The binder covers a largely helical patch of AAEL012544-PA, a protein from Aedes aegypti. Two helical stretches and nearby loops form this surface, where hydrophobic side chains lie among lysines and arginines.

Target sequence: MATADAKMNPSISSAGVQAGTPKTLNFGVFENYVAGDDFEVYEERMTQHFLLHDVPEERKVAFLLTPLGMDTYAILKKLLQPVNPSTKRYERLVLTLKRHFRQK

The binder is a nanobody, numbered sequentially along its chain rather than by an antibody scheme.

Starting design: QVQLVETGGGSVQAGDSLTLSCAASERTSSFAALGWYRQVPGKEREPVAALLRFLDEANYADSVEGRFTISRDNAKNTMYLRMSSLKPEDTAVYYCAAIAMRSGLKLYMYWGQGTQVTVSS

Structure prediction before any mutation:
């Protein structure tokens, strides 16, 4: 018998209780890079952050690019044209930045 | 002060190959990057290919990947763009460009005067 298929009390649909809160991945926050600082030191500290928070390989590029700041990101874009920095592997981006800032 | 001079442009048929050259007044090994851009009248200049010096890494626009190859000859202070399987859409003025690091770690961009490439169907 389809009592639930009969004319339903709206209370069943009004019990649209939301499923549990979606799980959010949190890999912590890392300090912004200041253009001109020793990028090798910055990268060493970021590597420790990845270890501490178990940051997966596929997240490392976004994690690196986010705190770079506008000036550093613009440098990277100019050096890597025509490709977008986000399409490069983490190791290539790190090498590019290390070489650029090592020339002090 | 940096002077870049393009040569090798011209008119060709679709499917042909053409090689552009860019002679630099400074050693090509002194630039952070070397590249080729192109411009169709009425549109903005767009990047086509670039060579990142420190990693000897070439990057290409999607529209030319697999058909164009950028290279350099440091002994001749010359950069090249070998263009194969040319299409009418490749018709443009091609500019060579160099990115140099100058005082204060700033990047400066230098341009050649351009060379015309015309591809007829």
């Amino acid at each position: 018998m389809a009592t639930a298929d009969a004319k339903m009390n709206p209370s069943i649909s009004s019990a649209g209780v939301q499923a549990g809160t979606p799980k959010t991945l949190n890999f912590g926050v890392f300090e912004n890079y200041v253009a001109g600082d020793d990028f090798e030191v910055y990268e060493e500290r970021m590597t420790q952050h990845f270890l501490l928070h178990d940051v997966p390989e596929e997240r490392k590029v976004a994690f690196l690019l986010t705190p770079l700041g506008m000036d550093t990101y613009a440098i990277l874009k100019k050096l890597l044209q025509p490709v977008n920095p986000s399409t490069k592997r983490y190791e290539r981006l790190v090498l590019t930045l290390k070489r650029h800032f090592r020339q002090k | 002060q940096v002077q870049l001079v393009e040569t090798g442009g011209g008119s060709v048929q679709a499917g042909d190959s053409l090689t552009l050259s860019c002679a630099a007044s400074e050693r090509t090994s002194s630039f952070a990057a070397l590249g080729w851009y192109r411009q169709v009248p009425g549109k903005e200049r767009e990047p086509v290919a670039a060579l990142l010096r420190f990693l000897d890494e070439a990057n290409y626009a999607d529209s030319v990947e697999g058909r164009f190859t950028i290279s350099r000859d440091n002994a001749k202070n010359t950069m090249y763009l070998r263009m194969s399987s040319l299409k009418p859409e490749d018709t443009a003025v091609y500019y060579c460009a160099a990115i140099a690091m100058r005082s204060g770690l700033k990047l400066y961009m230098y341009w050649g005067q351009g060379t015309q490439v015309t591809v007829s169907s």

All structures and outcomes here come from computed models of the interface, not from measurements. Each step mutates the running best, initially the starting design, and is compared with it.

## Step 1: Position 59

What does N59D, an amide-to-acid swap in CDR2, do?

Prediction: The variant ranks much worse and is dropped. The binder's Asn59 rests against target Val83 and hydrogen-bonds to Lys88, whereas the aspartate variant has no reliable placement. An acid near lysine looks attractive, so these contacts do not readily explain the loss.

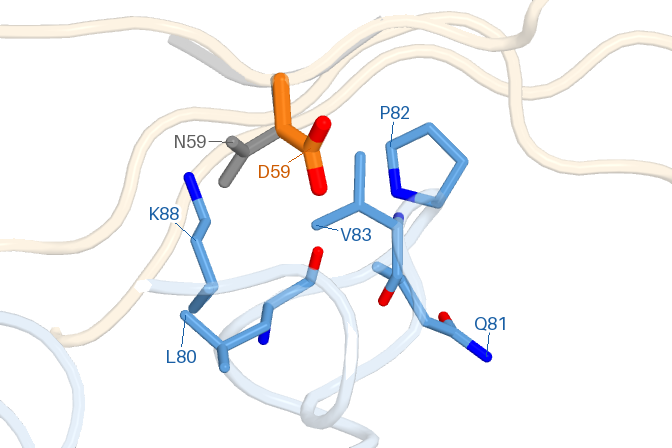
N59D is overlaid on the earlier pose near Val83 and Lys88, with the old side chain gray, the new one orange and target residues blue. Only one of the repeated predictions is pictured each time, with dashes for its possible hydrogen bonds; the text follows the consensus of the predictions, so the two can differ.

## Step 2: Positions 54 and 107

How does F54N/L107N, placing asparagines in CDR2 and CDR3, fare?

Prediction: It ranks far worse and is set aside. The binder's Phe54 lies against target Arg99, and its Leu107 against Ile75 and Lys78. With small polar replacements, the modelled complex becomes uncertain. Lost hydrophobic packing is a plausible cause, though neither mutation can be singled out.

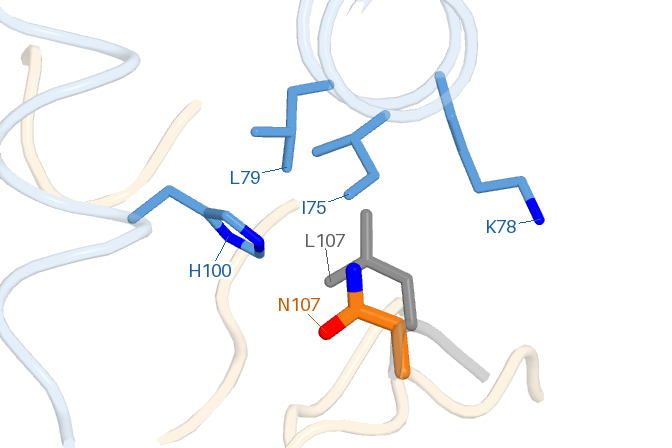
L107N is overlaid on the earlier pose near target Ile75, Lys78 and Leu79.

## Step 3: Position 109

Does an acid in CDR3, M109D, make a difference?

Prediction: The ranking is essentially unchanged, so the starting design stays. The binder's Met109 has no consistent contact, while Asp109 forms a salt bridge with target Lys78. Exposed charges already interact well with water, which may be why pairing them gains so little.

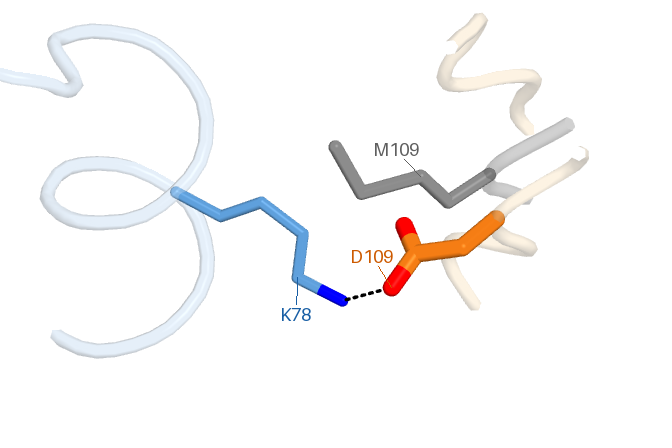
M109D is shown with target Lys78.

## Step 4: Position 54

What follows from F54Y, which adds a hydroxyl to a CDR2 ring?

Prediction: This design ranks far better and becomes the running best. Where Phe54 packed only against target Arg99, Tyr54 also meets Leu79 and His100. It hydrogen-bonds to His100 and makes a backbone hydrogen bond with Arg99, while the binder's framework Pro47 gains contact with target Gln81. Tyrosine seems to suit this partly polar site by combining aromatic packing with hydrogen bonding.

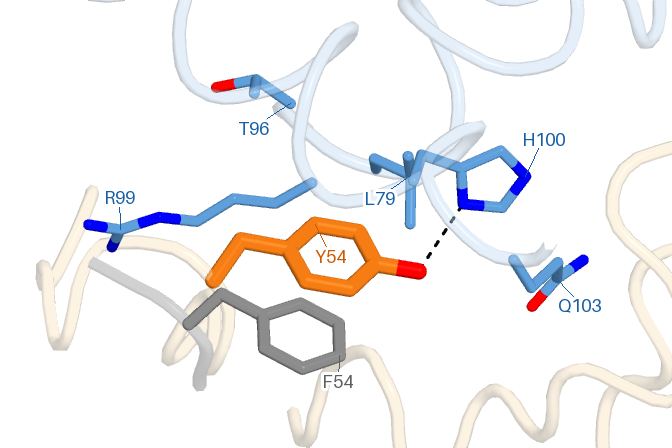
F54Y is shown among target Leu79, Arg99 and His100.

## Step 5: Position 55

What happens with L55M, one hydrophobic residue for another in CDR2?

Prediction: Methionine ranks much worse, and leucine stays. The binder's Leu55 sits against Arg92 and Leu95 on a target helix, but the variant finds no dependable pose. Methionine is unbranched and more flexible, so shape may matter here as well as hydrophobicity.

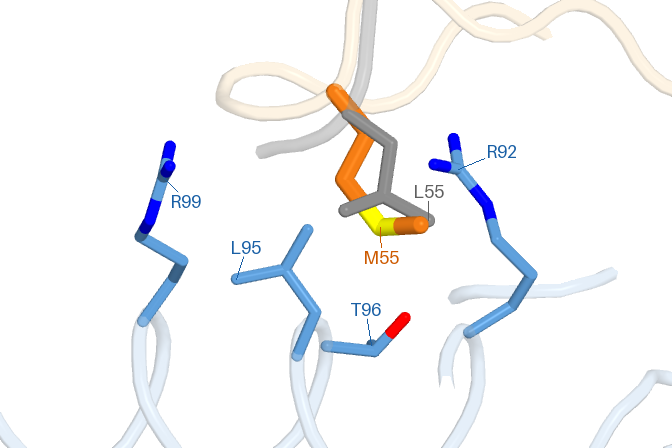
L55M is shown beside target Arg92 and Leu95.

## Step 6: Positions 55 and 57

How does L55F/E57D, a ring and a shorter acid in CDR2, compare?

Prediction: The pair ranks far worse and is discarded. Phe55 keeps leucine's contacts with target Arg92 and Leu95. Glu57 formed salt bridges with target Lys88 and Arg92, but Asp57 reaches only Arg92.

The binder's Tyr54 also loses its packing on target Leu79 and its hydrogen bonds with Arg99 and His100. New contacts from binder Leu52 and Asn59 to target Leu80 apparently fail to compensate.

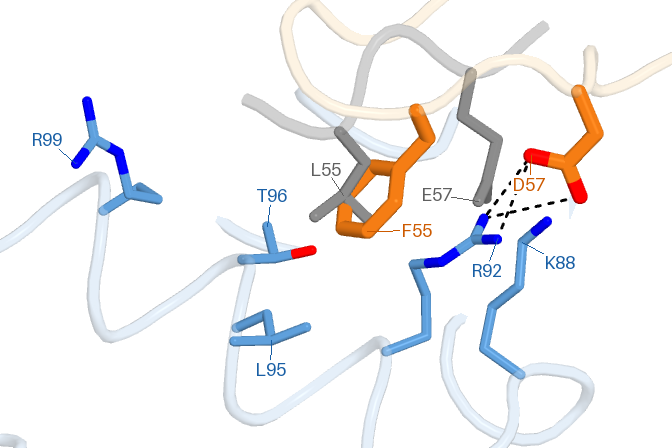
L55F/E57D is shown near target Lys88, Arg92 and Leu95.

## Step 7: Position 55

What does L55F do alone?

Prediction: It ranks worse, so Leu55 remains. The ring adds target Thr96 and Arg99 to the existing Arg92 and Leu95 contacts, but the binder's Tyr54 loses touch with target Leu79. Extra bulk may be unsettling its neighbor. The steeper fall in step 6 suggests that shortening Glu57 carried a further cost there.

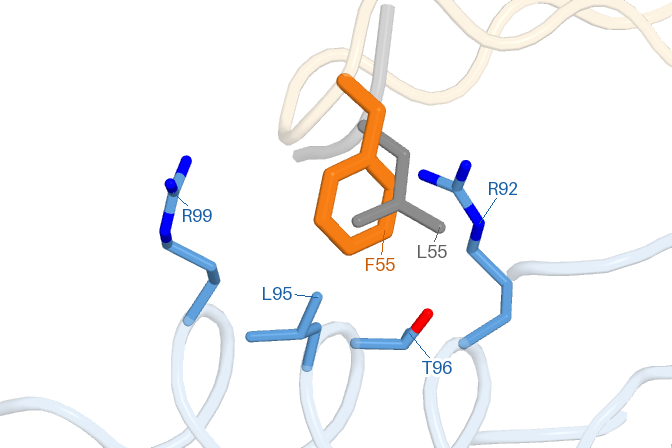
L55F is shown with target Arg92, Leu95, Thr96 and Arg99.

## Step 8: Position 55

How is a positive charge, L55K, received?

Prediction: Lysine ranks far worse and is not kept. No trustworthy pose replaces the one in which Leu55 meets target Arg92 and Leu95. Besides giving up leucine's shape, the mutation brings a positive charge toward arginine, which probably adds repulsion.

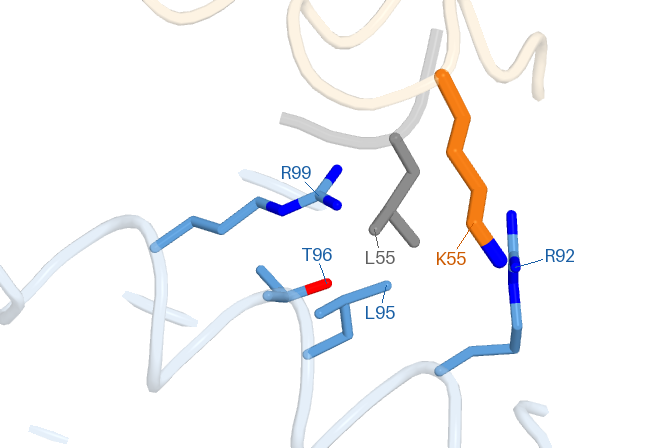
L55K is overlaid on the earlier pose near target Arg92, Leu95 and Arg99.

## Step 9: Position 55

And what of tyrosine, L55Y?

Prediction: The result ranks much worse, leaving the running best as it is. Leucine's packing against target Arg92 and Leu95 gives way to an uncertain placement. As with phenylalanine, the ring may fit poorly, and the hydroxyl adds a group that needs a partner.

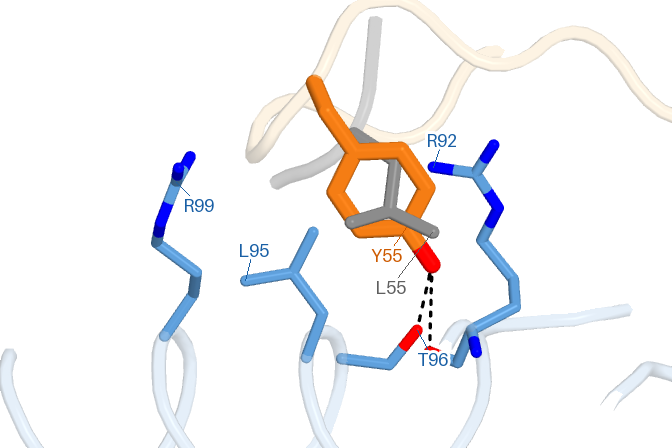
L55Y is shown beside target Arg92 and Leu95.

## Step 10: Positions 50 and 107

What comes of A50I/L107V, enlarging a CDR2 residue and shrinking one in CDR3?

Prediction: This combination ranks far worse and is dropped. In the running best, Ala50 only grazes target Gln81 and Pro82, while Leu107 lies against Ile75, Lys78 and Leu79. The variant cannot be placed reliably. Isoleucine might crowd the target loop, or valine might fall short of the helix; the pair cannot tell us which.

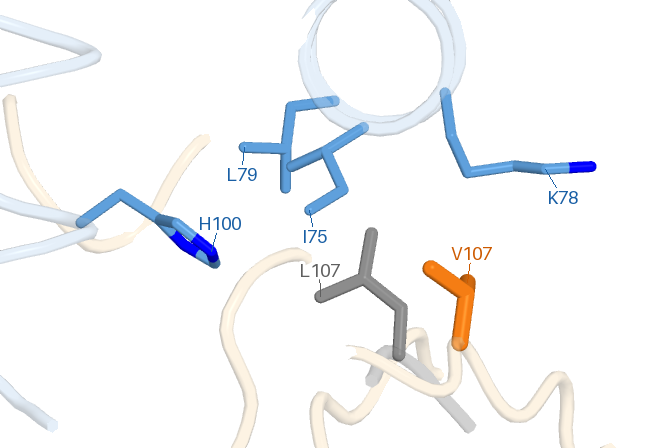
L107V is shown near target Ile75, Lys78 and Leu79.

## Step 11: Position 107

How does the single CDR3 mutation L107K fare?

Prediction: It ranks much worse, and Leu107 is retained. Leucine's contacts with target Ile75, Lys78 and Leu79 offer a largely nonpolar setting next to a positive charge, and the lysine variant yields no convincing pose. Together with the asparagine and valine variants, this suggests a need for a hydrophobic side chain with leucine's reach.

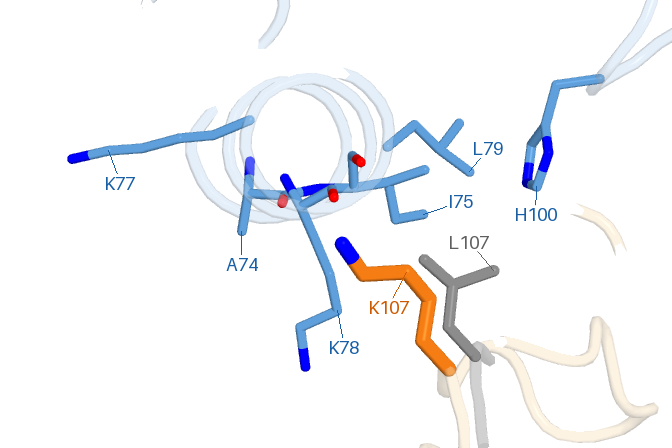
L107K is overlaid on the earlier pose near target Ile75, Lys78 and Leu79.

## Step 12: Positions 55 and 59

What is the effect of L55G/N59H in CDR2?

Prediction: The design ranks far worse and goes no further. Glycine removes the side chain that met target Arg92 and Leu95, while histidine replaces the amide beside Val83 and Lys88. Either mutation could account for the poorly defined complex.

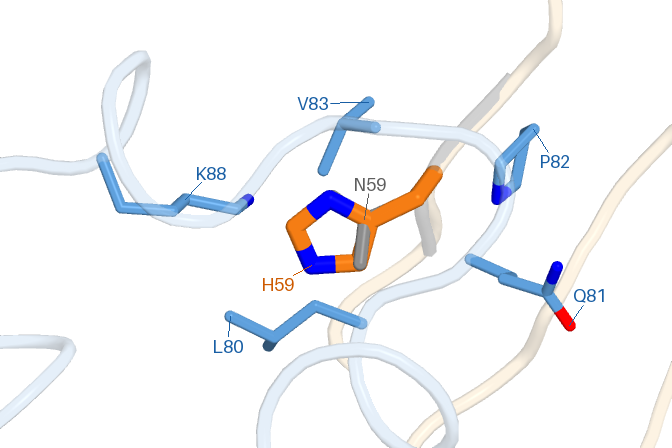
N59H is overlaid on the earlier pose near target Val83 and Lys88.

## Step 13: Positions 32 and 104

What does A32V/G104P, spanning CDR1 and CDR3, bring?

Prediction: It ranks better, and both mutations join the running best. Val32, like alanine, only brushes target Leu79. Gly104 had no stable contact, but Pro104 packs against target Phe101 and makes a backbone hydrogen bond with His100. In the binder's CDR2, Tyr54 gains target Thr96, and Leu55 adds a backbone hydrogen bond with Arg92.

Proline may hold CDR3 in a useful shape, although its contribution is not separated from valine's.

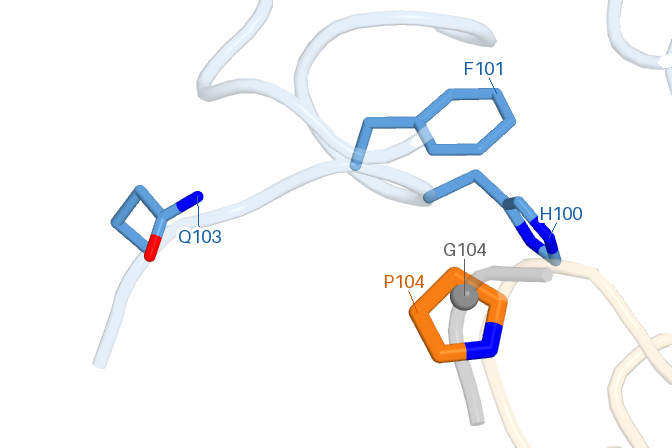
G104P is shown with target His100 and Phe101.

## Step 14: Positions 104 and 105

How does P104G/L105E, restoring glycine and adding an acid in CDR3, compare?

Prediction: It ranks far worse, so Pro104 and Leu105 stay. Glycine gives up proline's contacts with target His100 and Phe101. The binder's Leu105 lay against target Ala35 and Phe101, whereas Glu105 instead contacts the target's Lys104 and forms a salt bridge with it. That charge pair seems a poor exchange for the packing both positions lose.

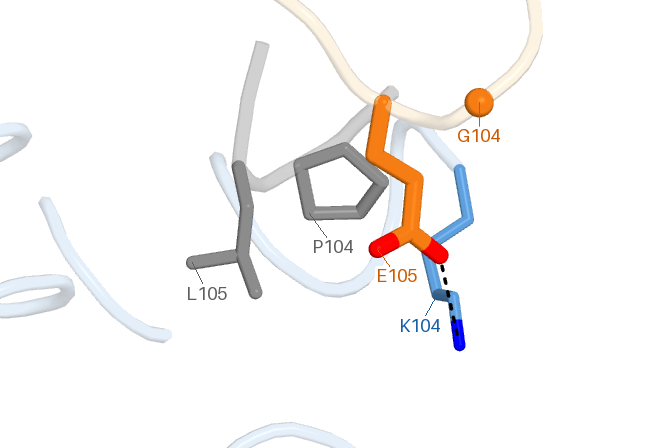
P104G/L105E is shown near target Lys104, with the old binder overlaid on the new pose.

## Step 15: Positions 57 and 105

What happens with E57L/L105F, in CDR2 and CDR3?

Prediction: This variant ranks much worse and is set aside, with no reliable pose. Leucine cannot make Glu57's salt bridges to target Lys88 and Arg92, and phenylalanine adds bulk where Leu105 met Ala35 and Phe101. Losing the acid is a plausible cause, but the ring could also contribute.

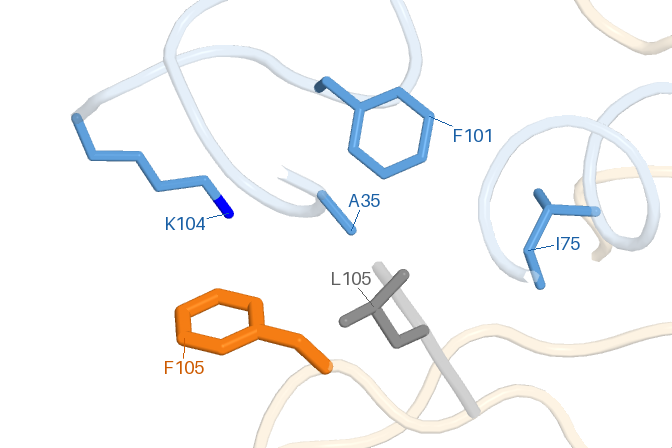
L105F is overlaid on the earlier pose near target Ala35 and Phe101.

## Step 16: Positions 99 and 101

What does I99L/M101K do in CDR3?

Prediction: The pair ranks better and is carried forward. Ile99 touched target Lys78, and Leu99 reaches Leu79 as well. The binder's Lys101 keeps methionine's packing against target His100 and adds a hydrogen bond to its backbone. Binder Val32 now settles against target Leu79. Closer packing and the added bond may both help, but their shares are unknown.

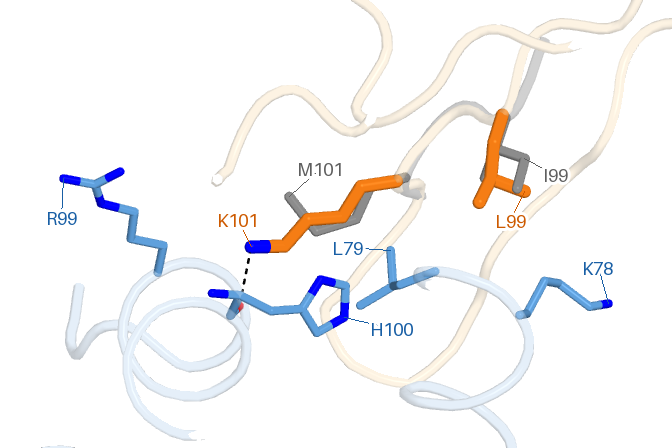
I99L/M101K is shown with target Lys78, Leu79 and His100.

## Step 17: Position 59

How does N59V, a small hydrophobic residue in CDR2, fare?

Prediction: Valine ranks far worse and is not adopted. It cannot reproduce Asn59's side-chain hydrogen bonding near target Lys88, and the variant's placement is uncertain despite the nonpolar target Val83 nearby. With aspartate and histidine also in poorly ranked variants, the site appears to prefer asparagine's small, neutral amide.

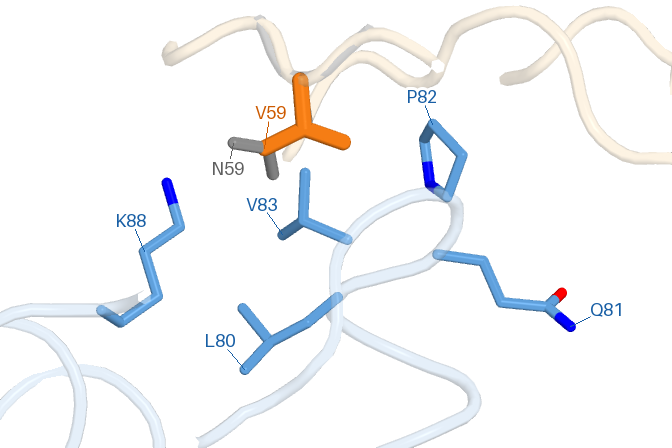
N59V is overlaid on the earlier pose near target Val83 and Lys88.

## What this target wants

The best design overall comes from step 16 and carries A32V/F54Y/I99L/M101K/G104P. It ranks far better than the start, and its interface is predicted with confidence.

Final design: QVQLVETGGGSVQAGDSLTLSCAASERTSSFVALGWYRQVPGKEREPVAALLRYLDEANYADSVEGRFTISRDNAKNTMYLRMSSLKPEDTAVYYCAALAKRSPLKLYMYWGQGTQVTVSS

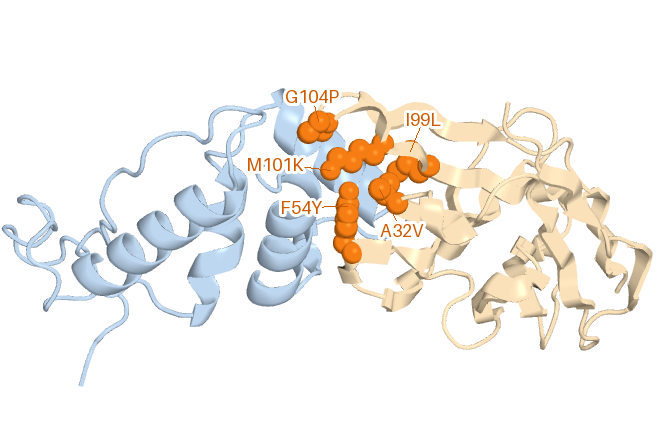
The final complex shows the target in pale blue, the binder in pale orange and side chains that differ from the start as orange spheres.

The predictions favor hydrophobic cover around target Leu79, supplied by binder Val32, Leu52, Tyr54, Leu99 and Leu107. Tyr54, the clearest single gain, also hydrogen-bonds with target Arg99 and His100. In CDR3, they favor Pro104 and Leu105 against target Phe101, and Lys101 bonding to the backbone of His100, though these were tested only in pairs.

In CDR2, the models prefer leucine at 55 against target Arg92 and Leu95, a long acid at 57 spanning Lys88 and Arg92, and asparagine at 59. The binder's framework Tyr37, Pro47 and Ala61 meet target Gln81 and Pro82 but were never varied.

The predictions argue against reshaping Leu55, replacing Asn59, shortening or neutralizing Glu57, putting lysine at 55 or 107, and trading hydrophobic packing for a salt bridge.